# Refining a minibinder against a Microvirga cupin

The binder covers a patch of strands and adjoining loops on the Cupin 2 conserved barrel domain-containing protein from Microvirga. That surface combines charged side chains with small residues and accessible backbone, and the 67-residue minibinder meets it mainly through its second and third helices.

Target sequence: MESLNRRQTLLNIAVASVVLPFAPAAAQSSGSSEGREVAPGVRRVEYSKRETMIPNYKVVSMRDNIYQPGASTSGASMGNDMVCHMLEGELTVDTGAGDTLYKKGDVWSCAKGMPERSKNTGTTVAIMRVIDLLPG

Starting binder: PIEPEEIRTLADAIEAFEQLNPSPEDLATGRRYAEGIAEEYADDPEIAANEYRFTYFTMRDYVRAKQ

Here is the predicted structure of the unmutated complex.
């Protein structure tokens, strides 16, 4: 039994529990993979954010980026250090030194300030797990 | 005009998207992504700022590929 979101109805005066048009956003969310679309063909799933015992990285955050075939993202300058890990599929990544193809199981890192262009040049879904390393 | 390095807030992100001169559909899409960032990272303004810039550059490439 999954969680049921009971909508409050108008039976009580509760000041306008405004139930917005459900269908557009909620239906879109309920009909797709978990997470939020952050670019055409790319969804992001946030997992956790935790304090660490690492003095230079007081916070760690983990998220997955899920790329449909052909989908791409780009960033001119990353805001923090991170470690990336391919969980599924493959991703062609350019961090400023040209393209590198990463496949399932591969791990790499990106430093704050580096660019990153990533594209799923394969034919199946690619999942890149990102562990953000945050000074706090 | 706003430079990408200056993007820090939802309003900045939307202004930056508008500067790309996108179609109405692409502007609506970019706004939706930016609004999602504002909701997801409401308590983390530095993370939100990084995400707005990430989304801006990705949408810039997407819009330019169609021009």
């Amino acid at each position: 039994m999954e969680s049921l979101n009971r909508r409050q109805t108008l039976l009580n005066i509760a000041v306008a529990s405004v139930v917005l048009p459900f269908a557009p956003a909620a239906a879109q969310s309920s009909g797709s993979s978990e997470g939020r679309e952050v670019a055409p063909g790319v969804r992001r799933v946030e997992y956790s954010k935790r304090e660490t015992m690492i003095p230079n990285y007081k916070v760690v955050s983990m998220r997955d980026n899920i790329y449909q075939p052909g989908a791409s993202t780009s960033g001119a300058s990353m805001g923090n250090d991170m470690v990336c890990h391919m969980l599924e599929g493959e991703l062609t990544v350019d961090t400023g030194a040209g393209d590198t193809l990463y496949k399932k199981g591969d791990v790499w890192s990106c430093a704050k300030g580096m660019p990153e262009r990533s594209k799923n040049t394969g034919t199946t879904v690619a999942i890149m797990r990102v562990i953000d390393l945050l000074p706090g | 005009p706003i430079e990408p390095e200056e993007i820090r807030t939802l309003a900045d992100a939307i202004e930056a998207f508008e500067q790309l001169n996108p179609s109405p559909e692409d502007l609506a899409t970019g706004r939706r992504y930016a609004e999602g960032i504002a909701e997801e990272y409401a308590d983390d303004p530095e993370i939100a700022a990084n995400e707005y810039r990430f989304t801006y550059f990705t949408m810039r490439d997407y819009v330019r590929a169609k021009q």

All structures here are computed, and each change in binding is a prediction, with nothing measured. Each round edits the best design so far, which I call the parent sequence.

## The P40 loop and the charged strands

Round 1 is Y33W/Y62L, and the predicted consequence is greatly weakened binding. In the parent sequence, binder Y33 on helix 2 lies along target E37, V38, A39 and P40 and hydrogen-bonds to E37. Binder Y62 on helix 3 also rests on target P40. The variant has no reliable placement. Tryptophan is bulkier and lacks the hydroxyl, while leucine gives up a flat ring, so either could be responsible.

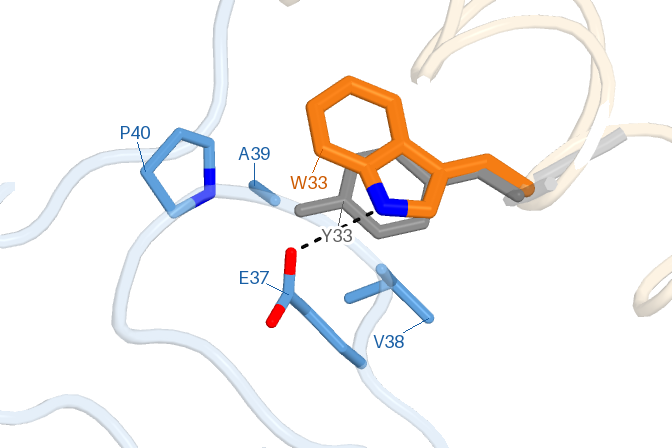
Y33W beside target E37, V38, A39 and P40, with the old side chain gray, the new one orange and target residues blue. In every panel, a dashed line is a polar contact in that particular model; only those that persist from model to model count as bonds in the text.

Round 2 makes E40G on helix 2, and the complex is likely looser than with the parent sequence. Binder E40 leans on target E46 despite their matching charges, whereas glycine only grazes target R36 and E46. New hydrogen bonds from binder G36 to target R36 and binder T55 to target V38 do not compensate. Lost packing and glycine's poor helix propensity may outweigh any relief from repulsion.

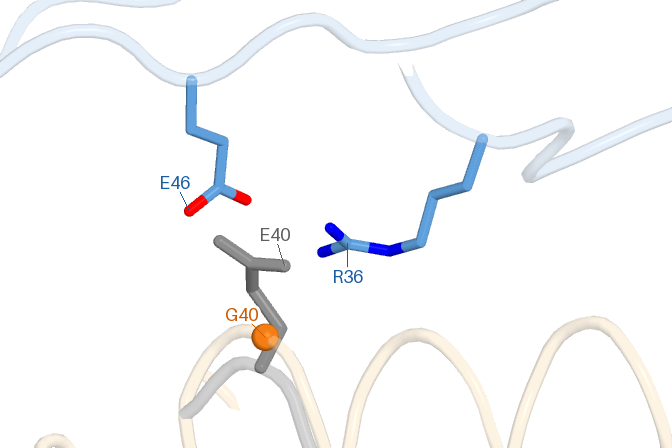
E40G with target R36 and E46.

Round 3 tries E40D, which may well bind as tightly as the parent sequence. The shorter acid leaves target E46 and forms a salt bridge with target R36, as does binder E39. Either acid seems acceptable here, but the edit is not kept.

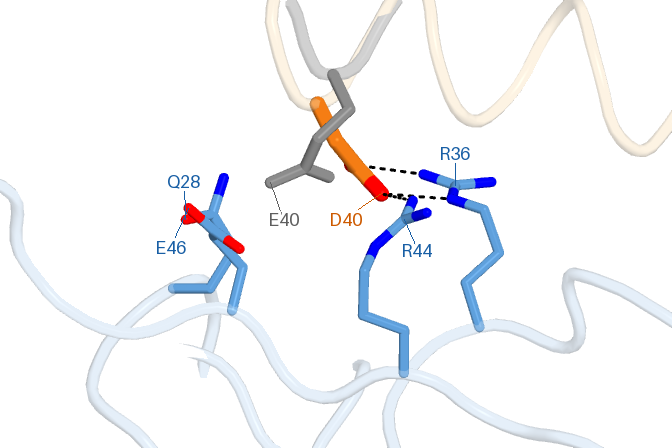
E40D with target Q28, R36, R44 and E46.

Round 4 puts I47E into helix 3, and the binder is expected to bind about as strongly. Isoleucine only brushes target K49 and L134, while glutamate pairs with K49. Binder E40 also gains a salt bridge to target R36, but binder N50 loses its contact with target G79. Exposed salt bridges often earn little because water competes for both charges, which may explain the tie. The parent sequence stays.

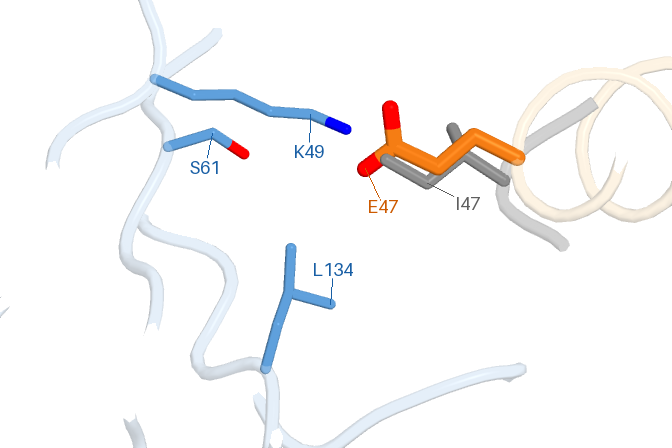
I47E with target K49, S61 and L134.

Round 5 is Y33F/M59A, and the predicted call is much worse. Phenylalanine cannot make the side-chain hydrogen bond that binder Y33 offers target E37. Alanine removes most of binder M59, which sits against target P40 from helix 3. No dependable complex emerges, and the two losses cannot be separated.

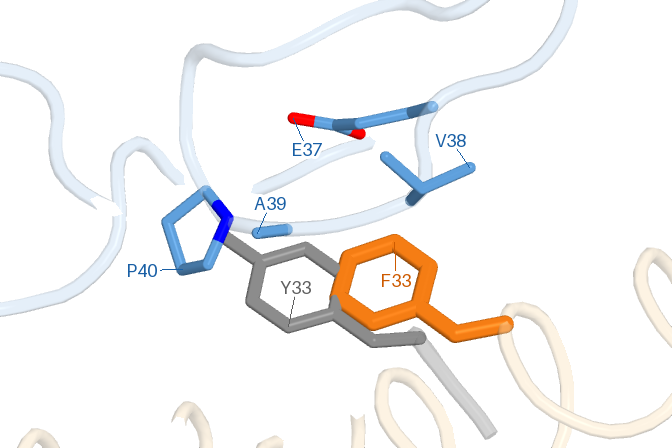
Y33F with target E37, V38, A39 and P40.

## Target R36 and the loop around A76

Round 6 brings G36Y, with sharply weakened binding as the computed consequence. Binder G36 on helix 2 only just reaches target R36, and with tyrosine there the model cannot settle on a binding mode. I infer that the helix passes too close to the target to accommodate a large side chain.

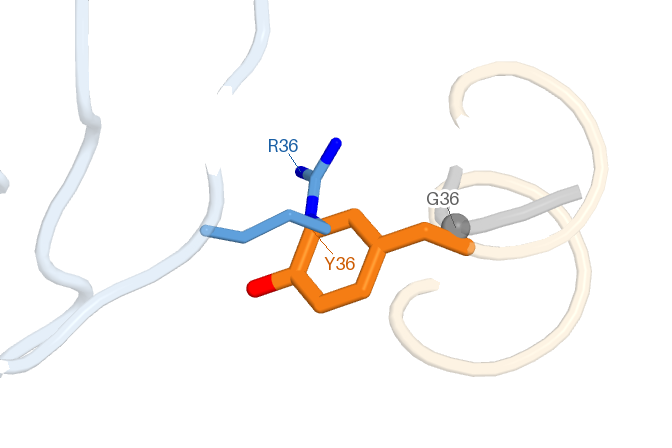
G36Y laid onto the earlier design's pose, beside target R36.

Round 7 combines G36L/F54W, and the complex is likely far looser than with the parent sequence. Leucine adds bulk near target R36, and tryptophan enlarges binder F54, the helix 3 ring resting on target T73. The placement becomes uncertain. Crowding at binder position 36 would fit round 6, though tryptophan may contribute.

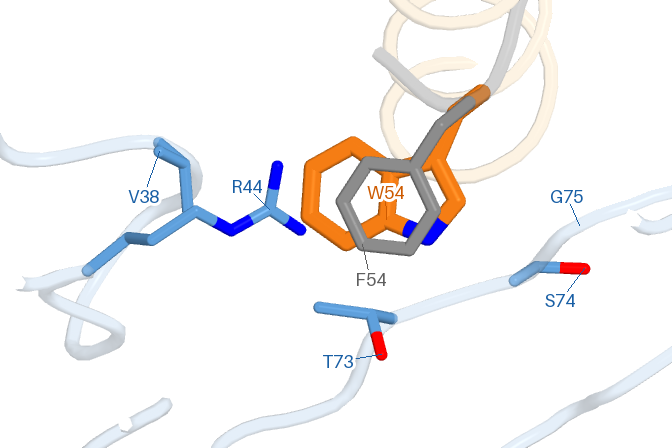
F54W with target V38, R44, T73, S74 and G75.

Round 8 tests I37L/F57M, which may well bind much less tightly than the parent sequence. Binder I37 on helix 2 skims target R36, and binder F57 on helix 3 covers target G75 and A76. Both swaps stay hydrophobic, yet no trustworthy pose results. A flexible methionine might cover that loop less well than a ring, but neither edit is isolated.

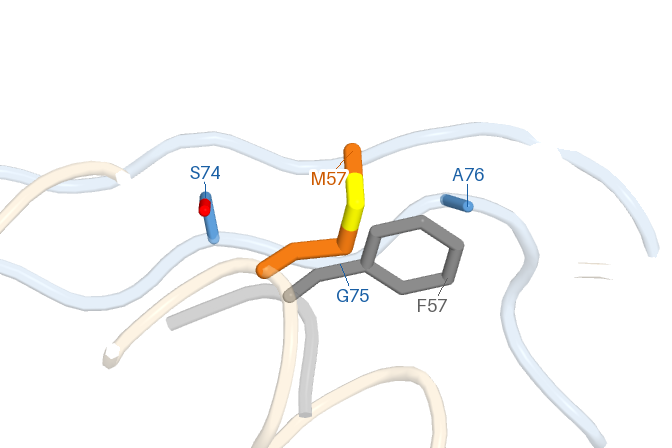
F57M with target S74, G75 and A76.

## Helix 3 along target S74

Round 9 applies M59I/D61S, and the binder is predicted to bind far less strongly. Binder D61 hydrogen-bonds to target S74 and pairs with target R117, a salt bridge serine cannot make. Isoleucine also puts a shorter, branched side chain opposite target P40. Either change could explain why the model finds no convincing arrangement.

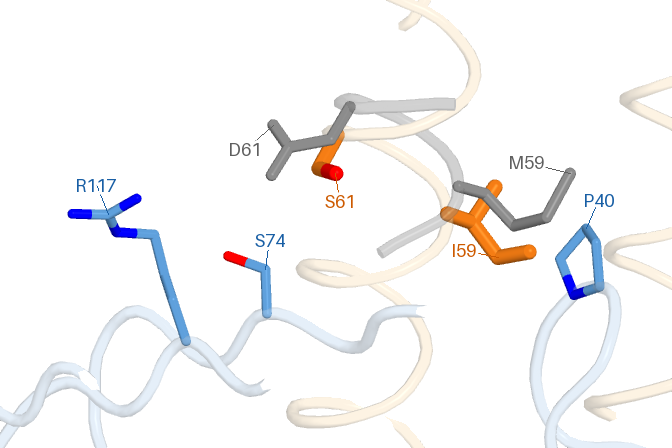
D61S and M59I with target P40, S74 and R117.

Round 10 is F57Y, and the predicted call is no real difference. Tyrosine keeps the ring's contact with target G75 and A76 and shows a backbone hydrogen bond to target S74. The added hydroxyl seems tolerated without being useful, so the parent sequence keeps F57.

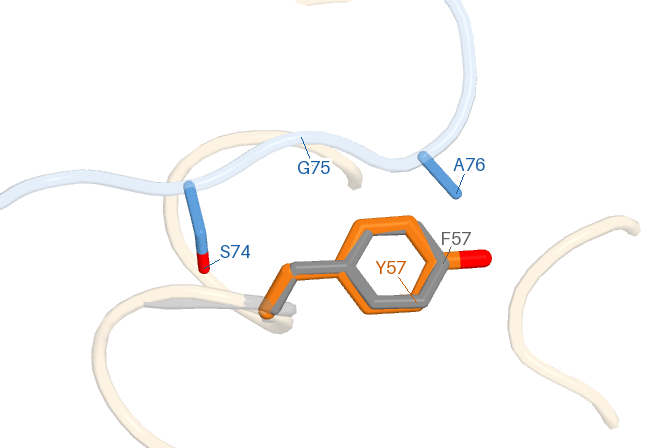
F57Y with target S74, G75 and A76.

Round 11 pairs N50Y/D61L, and the modelled consequence is severely weakened binding. Tyrosine replaces the small binder N50 against target G79, while leucine removes the acid serving target S74 and R117. The binder has no well-defined position. Losing D61 is a plausible cause shared with round 9, but both rounds carry another edit.

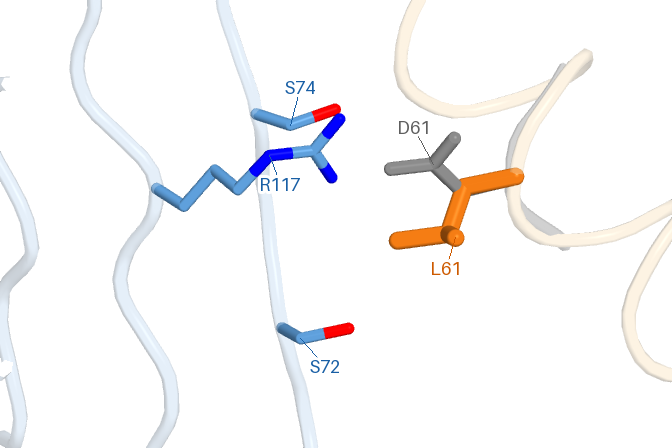
D61L laid onto the earlier design's pose, with target S72, S74 and R117.

## Helix 2 along the R36 strand

Round 12 makes I37S, and the complex is likely much tighter than with the parent sequence. Where isoleucine hardly reaches target R36, serine hydrogen-bonds to it. That arginine also gains a hydrogen bond from the backbone of binder Y33 and a salt bridge from binder E40. Binder F54 picks up target V38, while binder N50 and T58 lose contact with target G79 and A39, respectively. A small polar residue probably lets the arginine settle against the helix. This variant becomes the parent sequence.

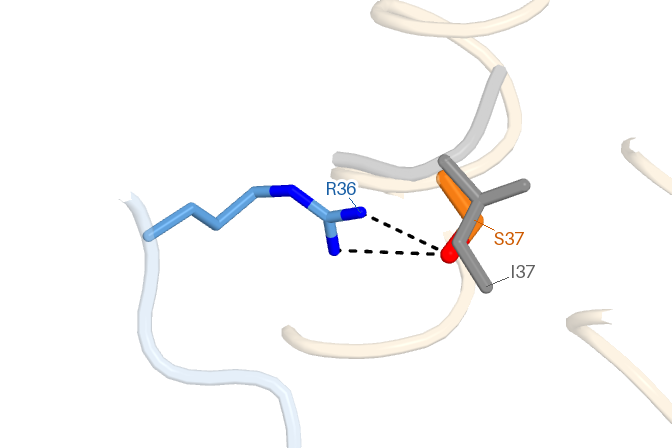
I37S beside target R36.

Round 13 tries Y33H/E40K, which may well bind far less tightly than the new parent sequence. Histidine offers a smaller ring to the target stretch from E37 to P40. Lysine could suit target E46, but it puts a positive charge where binder E40 pairs with target R36. With no credible pose, blame cannot be divided.

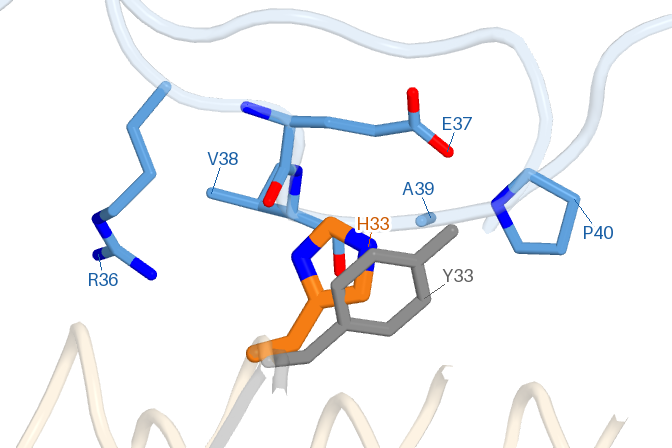
Y33H laid onto the earlier design's pose, with target R36, E37, V38, A39 and P40.

Round 14 introduces Y33G, and the binder is expected to bind much less strongly. Glycine removes both the ring lying along target E37 to P40 and the hydroxyl available to E37, and the model no longer docks the binder reliably. This single edit supports Y33 as an anchor, consistent with rounds 1, 5 and 13.

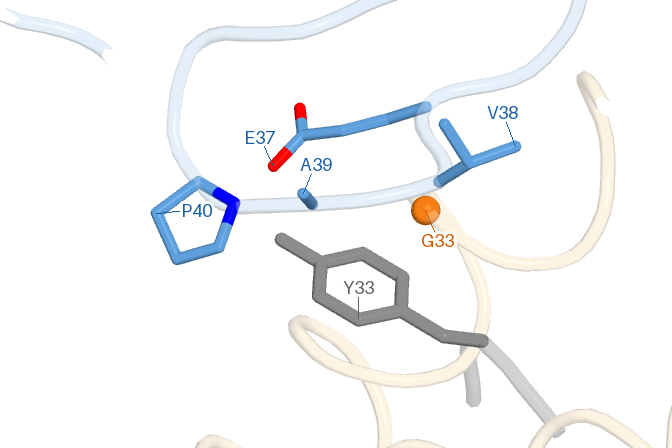
Y33G laid onto the earlier design's pose, with target E37, V38, A39 and P40.

## Target P40 and the S74 to G79 stretch

Round 15 is S37I/M59L, and the predicted call is far worse. Restoring isoleucine removes the serine's hydrogen bond to target R36, and the binder shifts. Binder L59 meets target F22 instead of P40, binder D26 and T29 also reach F22, and binder Y33 and F57 lose their backbone hydrogen bonds. Undoing round 12 could explain the drop, although the starting design has I37 without this shift, which points to leucine for the movement.

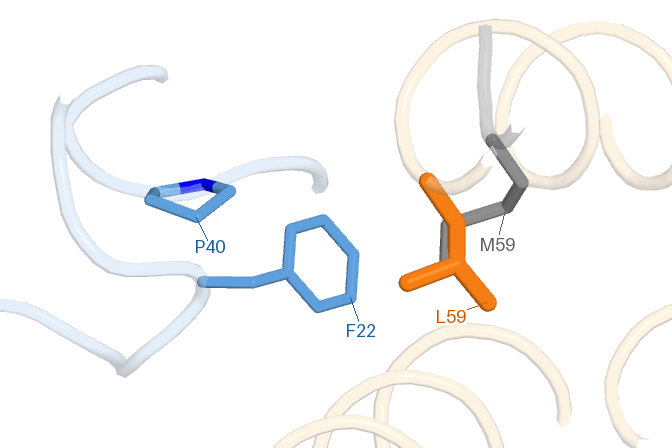
M59L with target F22 and P40.

Round 16 combines F54G/Y62R, with greatly weakened binding as the predicted consequence. Binder R62 still rests on target P40, but glycine gives up the contacts of F54 with target V38 and T73 and merely grazes A76. Binder Y33 and E40 also lose their links to target R36. The missing side chain is a reasonable suspect, though arginine is not cleared.

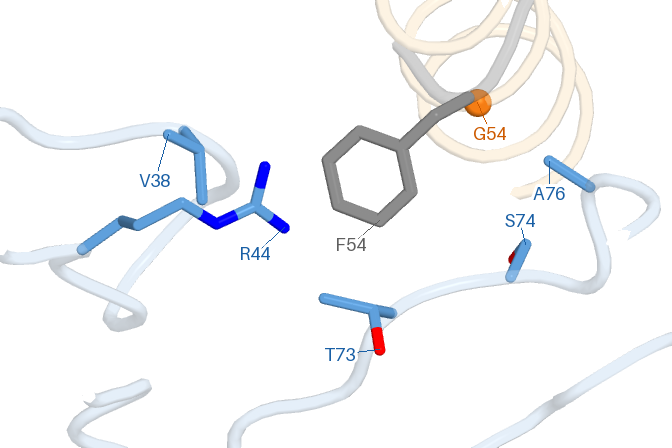
F54G with target V38, R44, T73, S74 and A76.

Round 17 makes I47L/F54N, and the complex is likely tighter than with the parent sequence. Binder position 47 goes from brushing target K49 to resting on G79. Asparagine trades the ring's contacts with target V38 and T73 for packing on G75 and hydrogen bonds to the backbone of A76 and S77. Binder N50 also bonds to that S77 backbone, and binder E40 gains a salt bridge to target R44. Binder Y33 and S37 lose their hydrogen bonds to target R36, and binder Y41 loses its bond to target E46. Amides plausibly suit the loop's available backbone, but the edits share the credit, and both are kept.

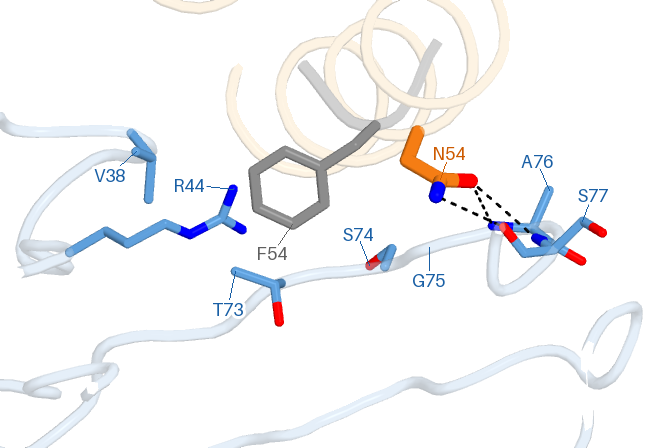
F54N with target V38, R44, T73, S74, G75, A76 and S77.

## What this target wants

The best design carries I37S/I47L/F54N. It has a confidently modelled interface and is predicted to bind far better than the start.

Final binder: PIEPEEIRTLADAIEAFEQLNPSPEDLATGRRYAEGSAEEYADDPELAANEYRNTYFTMRDYVRAKQ

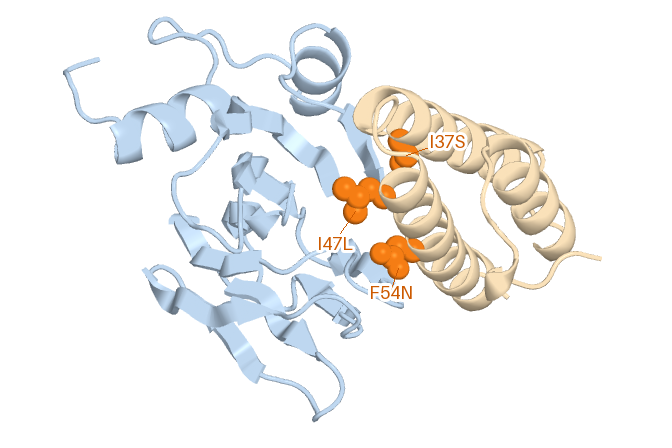
The final complex, with the target pale blue, the binder pale orange and side chains that differ from the start as orange spheres.

On binder helix 2, the predictions favor tyrosine at 33 along target E37 to P40, glycine at 36, serine at 37 and an acid at 40 near target R36 and R44. Serine gives the largest predicted gain even though its hydrogen bond does not persist, so its small size may matter too.

On binder helix 3, they favor L47 together with N54 against the target's G75 to G79 loop, and either phenylalanine or tyrosine at 57. Binder N50 and T58 hydrogen-bond to target backbone, E51 pairs with target R44, D61 meets target S74 and R117, and M59 and Y62 rest on target P40. Support for these comes from modelled contacts or combined edits, so it is less direct.

The predictions argue against replacing binder Y33, adding bulk at 36 or stripping the side chain from 40, and more tentatively against altering M59 or D61. An extra salt bridge alone is no assurance of better predicted binding.